# Supplementary Note: Fv side chains facing a helix-and-strand site on a DUF3558 domain

The target is a DUF3558 domain-containing protein from *Amycolatopsis*, and the binder is an antibody Fv made of a VH and a VL. The site poses a mixed chemical problem. Small and greasy side chains on its helices invite close packing, but acidic residues and an arginine sit among them, and neighbouring strands add both hydrophobic and polar surface. A binder must therefore bury nonpolar area without leaving charges poorly matched. Structures and outcomes alike are computed here, not measured: each effect on binding is judged from a modelled complex and the score of its interface.

Target sequence: MWRPTKSDNGCASQKHGFGSVSIYLVPEAGIDQLSPGQGSKIPTRVGSREAVEIPGDAGKQACTVAIAVTKGSRMTASTSLNKGTNEEACALSREIATAAEPELPRGN

Starting Fv: VH: QVQLKQSDAELVKPGASVKISCKASGYDFPFAFDHWVKQKPEQGLDWIGYIFELLGVTKYNEKFKDKVTLTADKSSSTASMHLNSLTSEDSAVYFCKRTVYPLEYWGQGTTLTVSS VL: DILMTQSHKFMSTSVGDRVSITCKASQDIRYYLAWYQQKPGRSPKVLIYSASKRYTGVPDRFTGSGSGTDFTLTISNVQSEDLTDYFCQQYLELPHTFGVGTKLELK

Modelled complex:
């Protein structure tokens, strides 16, 4: 069973036995301003857009993939798993970011 | 527990259209991807495309973009694939697959036979 | 598109043996590789994801290895129910692509 949570700029959901997933648009801060948390920012790309991947940002079994929307704004896709690895969390975060990328404001 | 049930086998004539459905039960997660896969007899698997449920975003394999339209209906938990302008090359088993990586669930397959 | 090549369409083995099925990607796909088993008339069943991680409920005689472009599915202590088809699939880039499959047969 899982519980969705919505906000003005995103959505998050938690599922017992699996973990949590979120996607948020952050209009006031770009990827350069994103804290790596417990992980490290790895430069990457999603589609034609600059992005960062942060394995382990919320500890074990977590990962965020964030896309630069503008220099001062971003979209973040984050996964925390109950079991597994940072790599597994990164794979899901990347899939979500990839699916969302064409829908972002001022898309390429 | 989690089940994907696909619509029954179809026998159709060339030039017709068909809709294959995939109903999910026992699981609902808005970050799921609904994929479709084609398998011809004695041949490999072709990935057709997906819908990302949260945003309704579709992505298609270029080789199917003019053949296939993917839709999803949240109220009925049903994903559907519409195939148009059928030819014998469309005869195959079609599978739906729902993923929230690494979790993965497959439908039982729907056989489409296009025959004059 | 990323081409997935399984060089052996058929492989012969005996119950109790160790067999390795190979898969080569036309580009670096890092660890974004899954292995599937498919029995006649059934849906594909995921065995391995992330190149080396066993899916829930998959026996430990199935082992995935490799990264980048060269991948291997190894079945130790082959059982009679393992004598079926195996496909690799990359999921790094769209479109996702599959190998043509390797059929494991009784020697």
């Amino acid at each position: 069973m899982w519980r969705p949570t919505k906000s003005d700029n995103g959505c998050a959901s938690q599922k017992h036995g699996f973990g949590s997933v979120s996607i948020y648009l952050v209009p006031e801060a770009g990827i350069d301003q994103l804290s790596p948390g417990q992980g490290s920012k790895i430069p990457t790309r999603v589609g034609s857009r600059e992005a960062v991947e942060i394995p382990g940002d919320a500890g074990k079994q977590a990962c965020t993939v964030a896309i630069a929307v503008t220099k001062g704004s971003r979209m973040t896709a984050s996964t925390s798993l109950n079991k597994g690895t940072n790599e597994e969390a990164c794979a899901l975060s990347r899939e979500i970011a990839t699916a969302a990328e064409p829908e972002l404001p001022r898309g390429n | 527990q989690v089940q994907l049930k696909q619509s029954d086998a179809e026998l159709v004539k060339p030039g017709a259209s068909v809709k294959i459905s995939c109903k999910a039960s026992g699981y609902d997660f808005p970050f799921a991807f609904d994929h479709w896969v084609k398998q011809k007899p004695e041949q490999g698997l072709d990935w057709i495309g997906y819908i990302f449920e949260l945003l309704g975003v579709t992505k298609y394999n270029e080789k199917f973009k003019d053949k296939v339209t993917l839709t999803a209906d949240k109220s009925s938990s049903t994903a559907s694939m519409h195939l148009n302008s059928l030819t014998s090359e469309d005869s195959a088993v079609y599978f739906c697959k729902r993923t929230v990586y690494p979790l993965e669930y497959w439908g039982q397959g729907t056989t489409l036979t296009v025959s004059s | 598109d990323i081409l997935m090549t399984q060089s052996h369409k058929f492989m012969s083995t005996s119950v109790g043996d160790r067999v390795s099925i190979t898969c080569k990607a036309s580009q670096d796909i890092r660890y974004y590789l899954a292995w599937y088993q498919q029995k006649p008339g059934r849906s594909p069943k995921v065995l391995i994801y992330s190149a080396s991680k066993r899916y829930t409920g998959v026996p430990d005689r199935f082992t995935g290895s490799g990264s980048g472009t060269d991948f291997t599915l190894t079945i130790s202590n082959v059982q009679s129910e393992d004598l079926t088809d195996y496909f690799c699939q990359q999921y790094l880039e769209l479109p996702h692509t599959f190998g043509v499959g390797t059929k494991l047969e009784l020697k």

Residues are numbered sequentially along each chain as shown, not by an antibody numbering scheme.

## The site and the starting Fv

The target's helices supply E87, E88, A91, L92, R94, E95, I96, T98, A99, A100, P102 and E103. Its strands supply C11, S13, K15, F18, V21 and E53, among others, and W2 lies in a loop. In the starting model, VH covers most of this surface: F29, F31, F33 and F52 bring aromatic rings, while K59 hydrogen-bonds to the backbone of target T98. VL sits near the acidic helix residues, with Y31 against E87, Y32 against A91 and R94, and Y49 on E88. This Fv is the first template.

## CDR-H2, CDR-H3 and CDR-H1 against the helix and F18

The first design carries VH Y50H, in CDR-H2. It scores below the template, which is kept. Y50 packs on target A99, whereas H50 is not placed with confidence, so its new contacts cannot be read. Histidine is smaller and more polar than tyrosine, which may suit a methyl-bearing neighbour less well.

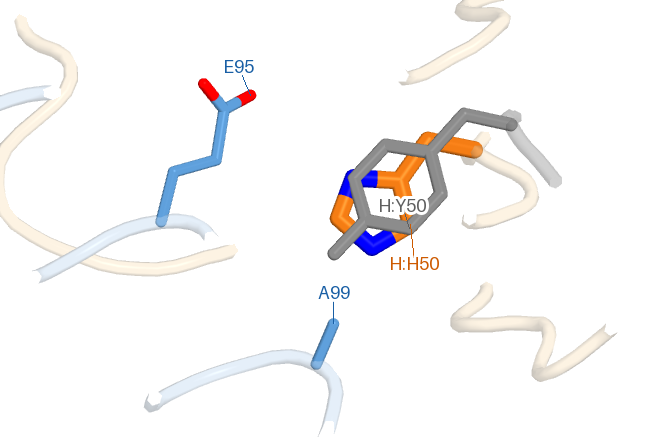
VH Y50H near target E95 and A99, with the old side chain in gray, the new one in orange and the target's residues in blue. Throughout, dashed lines are the polar contacts of just the one model drawn; the description keeps to bonds found in a majority of the models.

The next design makes the substitution VH L103F in CDR-H3. It is inferior to the template by the score and is not carried forward. L103 rests on target F18; the model gives no reliable position for F103. The added bulk may be hard to fit where leucine sits, although the contacts alone cannot show this.

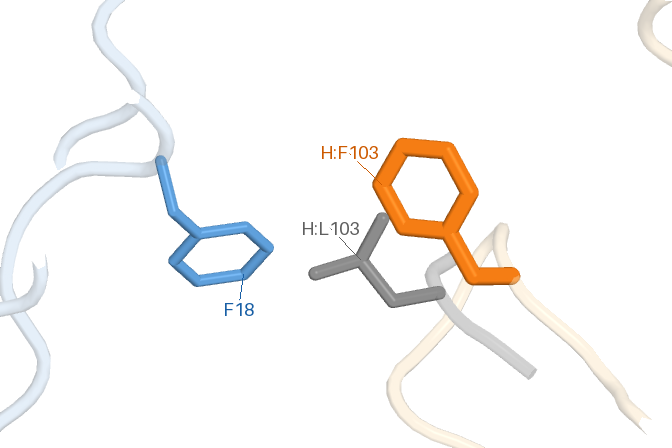
VH L103F beside target F18.

VH F33R, in CDR-H1, is predicted to diminish binding by a large margin, and the template stands. F33 packs on target E95, I96 and A99. The position of R33 is uncertain, so no pairing with E95 can be claimed. A likely cost is setting a charged side chain against the nonpolar I96 and A99.

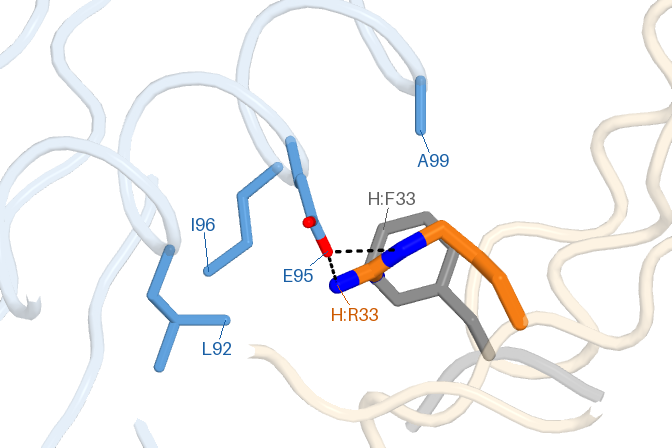
VH F33R near target L92, E95, I96 and A99.

## CDR-H2 and CDR-H3 along the helix

VH L55I, in CDR-H2, scores level with the template, so the template does not change. L55 packs on target A100, and I55 keeps only a marginal contact there. Leucine and isoleucine are equally nonpolar and alike in size, which probably explains why so little changes.

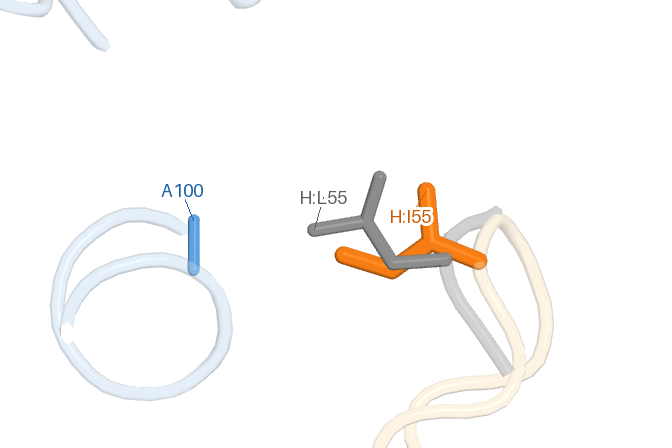
VH L55I at target A100.

In CDR-H3, VH Y101I also leaves the score about where it was, and the template is retained. Y101 packs on target E88, A91 and L92, while I101 keeps only A91. The contacts don't explain the result: the lost packing would suggest a penalty, yet none is predicted.

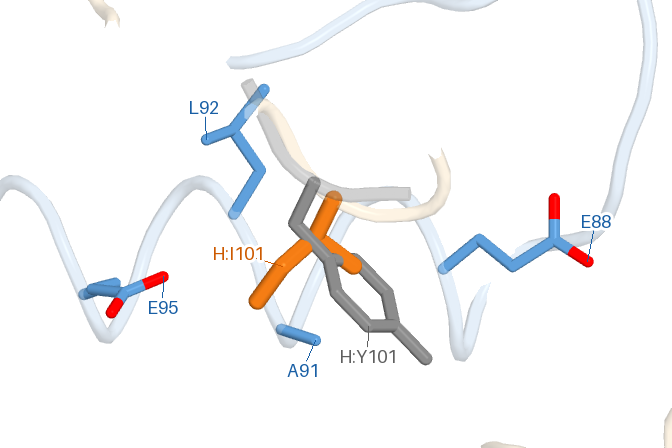
VH Y101I near target E88, A91, L92 and E95.

## The phenylalanines of CDR-H1 and CDR-H2

The design VH F31H/F52I changes CDR-H1 and CDR-H2 together. Its predicted affinity is far lower, and neither substitution is carried forward. F31 packs on target A12, S13, V21, S22 and I96, and F52 on I96 and A99. Neither replacement is modelled with confidence. Both take away a large nonpolar ring, a plausible source of the loss, but the pair cannot be separated into individual effects.

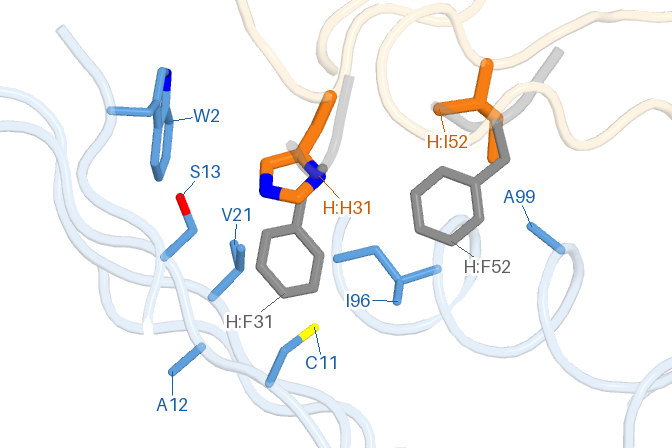
VH F31H/F52I near target W2, C11, A12, S13, V21, I96 and A99.

## CDR-H2 by the strands, CDR-H3 by the helix

VH L54F/Y101F joins a substitution in CDR-H2 to one in CDR-H3. It scores above the template and becomes the new one. L54 packs on target C11; F54 keeps that contact and adds S13. F101 holds on to E88 and A91 but gives up L92. Elsewhere, VH F31 gains W2 and F18 while losing I96, and VH L55 gains I23. The larger nonpolar surface of F54 may help, but the two substitutions were made together and neither can be credited alone.

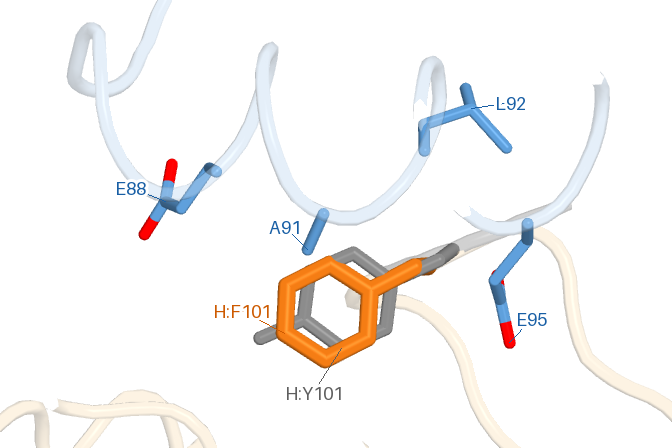
VH Y101F, from the design VH L54F/Y101F, near target E88, A91, L92 and E95.

## CDR-H1 at W2, and the light chain

VH F29G is paired with VL Y91R, which lies in CDR-L3. The design is inferior by the score, so both positions revert to the template. F29 packs on target W2 and K15; G29 has no side chain and keeps only a slight contact with W2. VL position 91 has no steady target contact before or after. VH F31 also loses F18, and VH F54 loses S13. The missing ring at position 29 is the more visible change, though the pairing leaves the cause unproven.

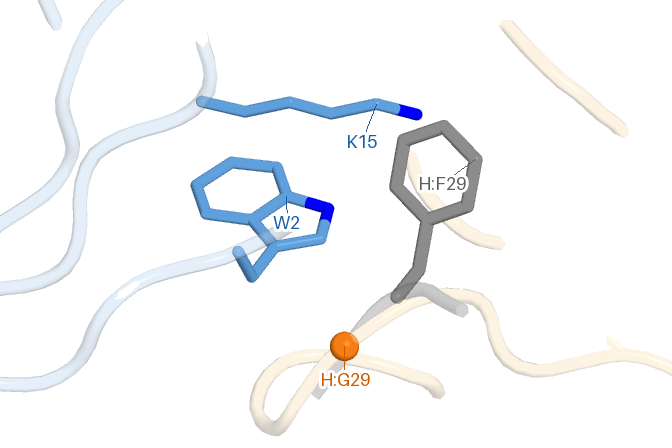
VH F29G, from the design VH F29G/VL Y91R, near target W2 and K15.

VL Y31R, in CDR-L1, yields a predicted loss, and Y31 stays in the template. Y31 hydrogen-bonds to target E53 and packs on E87. R31 forms a salt bridge with E87, but the E53 hydrogen bond is gone, as is the contact between VH F54 and target S13. Here, it seems, opposite charge does not make up for what the tyrosine provided.

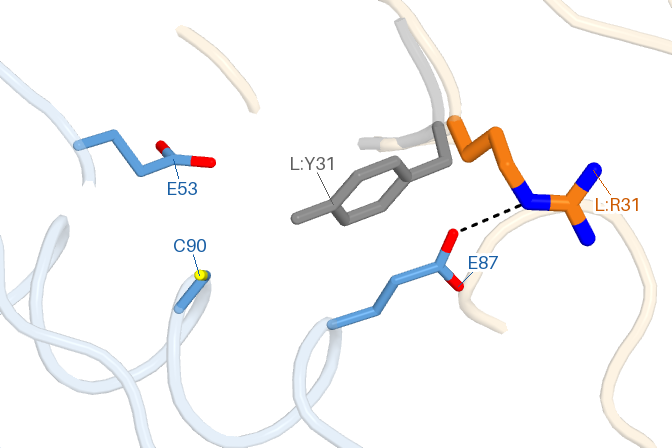
VL Y31R near target E53, E87 and C90.

## CDR-H2 at T98, and CDR-L1

With VH K59W, in CDR-H2, the score falls below that of the template, which remains in place. The side chain of K59 hydrogen-bonds to the backbone of target T98 and also packs on P102. W59 makes no steady target contact, and VH F31 loses F18. Losing both the polar and the packing role of the lysine is a reasonable explanation; a large ring does not replace them in this model.

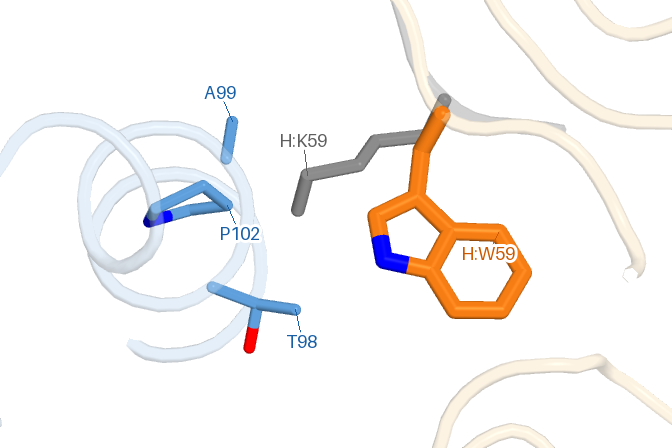
VH K59W near target T98, A99 and P102.

VL Y32L, in CDR-L1, is predicted to weaken binding severely, and the template is unchanged. Y32 hydrogen-bonds to target E53 and packs on A91 and R94. L32 is not confidently placed. Whatever its position, a leucine side chain cannot form a hydrogen bond, so that link to E53 is probably part of the cost.

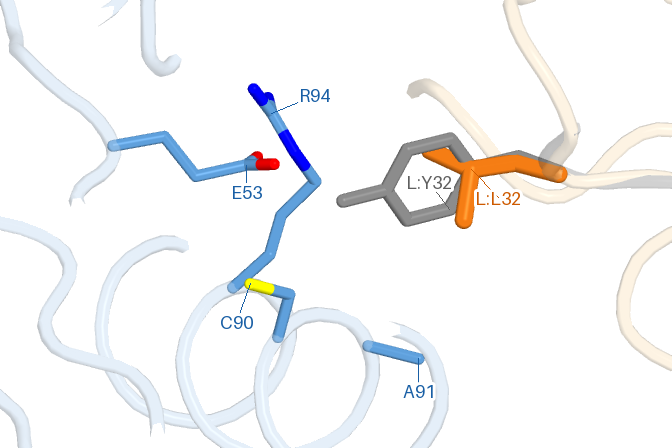
VL Y32L near target E53, C90, A91 and R94, with the variant laid onto the earlier design's pose.

## CDR-H2 at A99, and CDR-H3 beside E88

The design VH V57N/F101P again combines CDR-H2 with CDR-H3. It is predicted to bind less well than the template, and neither substitution is kept. V57, which packs on target A99 in this template, becomes N57, whose side chain hydrogen-bonds to the backbone of A99. P101 packs on A91 and L92 but no longer on E88. VL R30 gains I42, while VH F31 loses F18, VH F54 loses S13 and VH L55 loses I23. Proline lacks the aromatic ring of phenylalanine, which may matter beside E88, but the effects of positions 57 and 101 cannot be told apart.

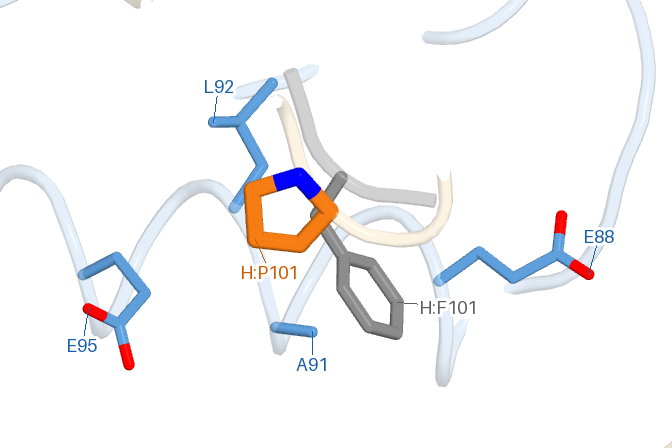
VH F101P, from the design VH V57N/F101P, near target E88, A91, L92 and E95.

VH F101H changes the same CDR-H3 position alone. It is superior by the score and becomes the template. H101 keeps the packing of F101 on target E88 and A91. Around it, the backbone of VH D28 gains a hydrogen bond to K15 and VH F31 gains Q14 and K15, while VH P30 and F31 both lose W2. Histidine is still aromatic but more polar than phenylalanine, which probably suits a place next to an acidic residue.

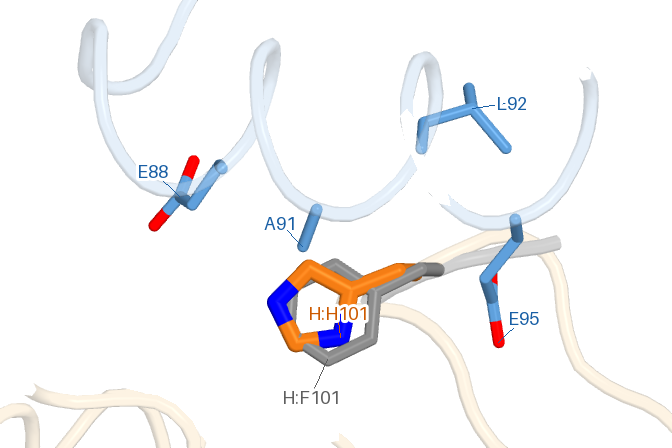
VH F101H near target E88, A91, L92 and E95.

## The VL framework and the start of CDR-H1

VL Y49N lies in the framework, just before CDR-L2. A predicted gain follows, and N49 enters the template. Like Y49, N49 hydrogen-bonds to target E88 and packs on it. VH H101 now also reaches L92, VH P102 gains L81 and VH P30 regains W2; in exchange, the D28 backbone hydrogen bond to K15 is lost, along with F29 on F18 and F31 on Q14. Asparagine may do the same polar job with less bulk.

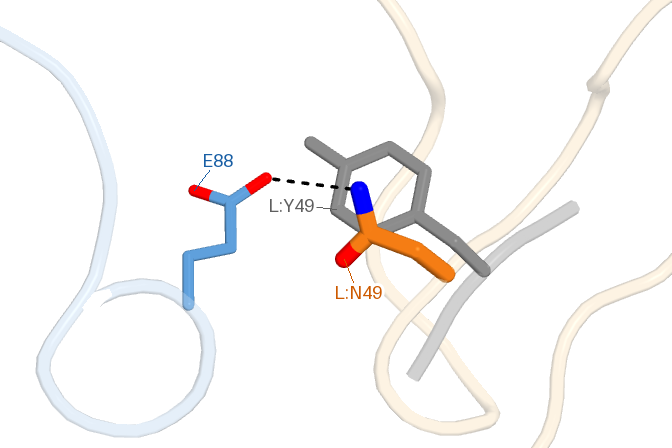
VL Y49N at target E88.

VH Y27L, at the start of CDR-H1, gives a score on a par with the template, which is therefore retained. Y27 packs on target K15, and L27 has no steady target contact. VH V57 gains packing on E103, which may offset the loss. The contact with K15 appears to contribute little.

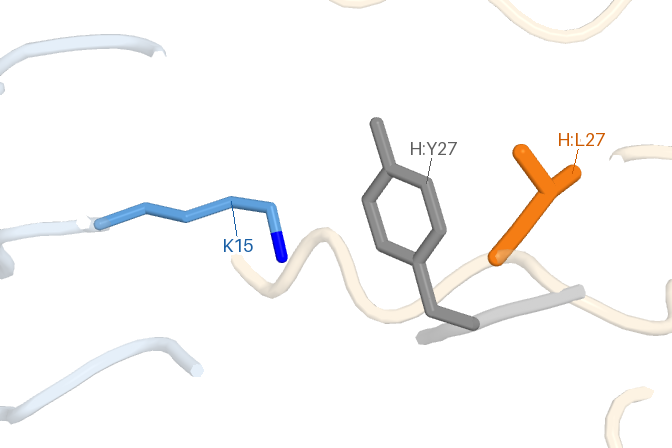
VH Y27L near target K15.

## The best design

The best design overall is the template that carries VH L54F, VH Y101H and VL Y49N relative to the starting Fv. It scores far above that start, and its interface is modelled with confidence. Whether it binds in reality is unknown.

Final Fv: VH: QVQLKQSDAELVKPGASVKISCKASGYDFPFAFDHWVKQKPEQGLDWIGYIFEFLGVTKYNEKFKDKVTLTADKSSSTASMHLNSLTSEDSAVYFCKRTVHPLEYWGQGTTLTVSS VL: DILMTQSHKFMSTSVGDRVSITCKASQDIRYYLAWYQQKPGRSPKVLINSASKRYTGVPDRFTGSGSGTDFTLTISNVQSEDLTDYFCQQYLELPHTFGVGTKLELK

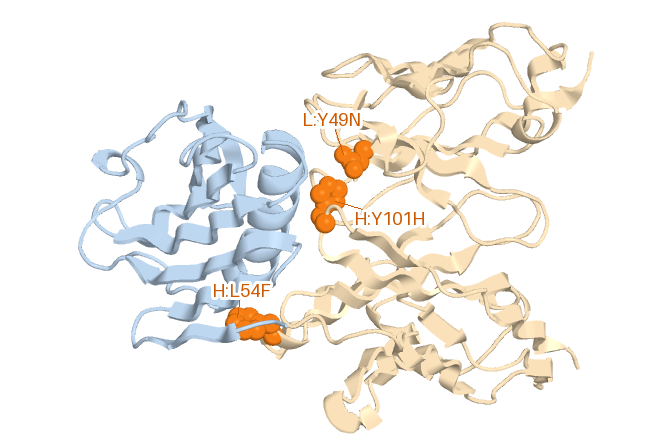
The whole final complex, with the target in pale blue, the binder in pale orange and the side chains that differ from the start as orange spheres.

## What this target wants from a binder

The predictions favor a nonpolar VH surface. Phenylalanine at VH 33 suits target I96 and A99, and arginine there is strongly disfavored. Large aromatic side chains at VH 31 and 52 are also favored, though those positions were tested only together. VH 29 probably needs its ring near W2, with the same kind of doubt. Leucine at VH 103 is preferred to phenylalanine against F18, and tyrosine at VH 50 to histidine near A99. Phenylalanine at VH 54 belongs to a favorable pair, but its own share is unknown.

Polar groups pay where they have a partner. Lysine at VH 59 serves T98 and P102, and tyrosines at VL 31 and 32 serve E53 and their helix neighbours. Beside E88, histidine at VH 101 is favored over phenylalanine, and asparagine at VL 49 over tyrosine. VH 55 and 27 tolerate the conservative or nonpolar swaps tried.

The predictions advise against placing charge on the I96 and A99 surface, giving up the E53 hydrogen bonds, or assuming that a new salt bridge or a larger ring will repay the contacts it replaces.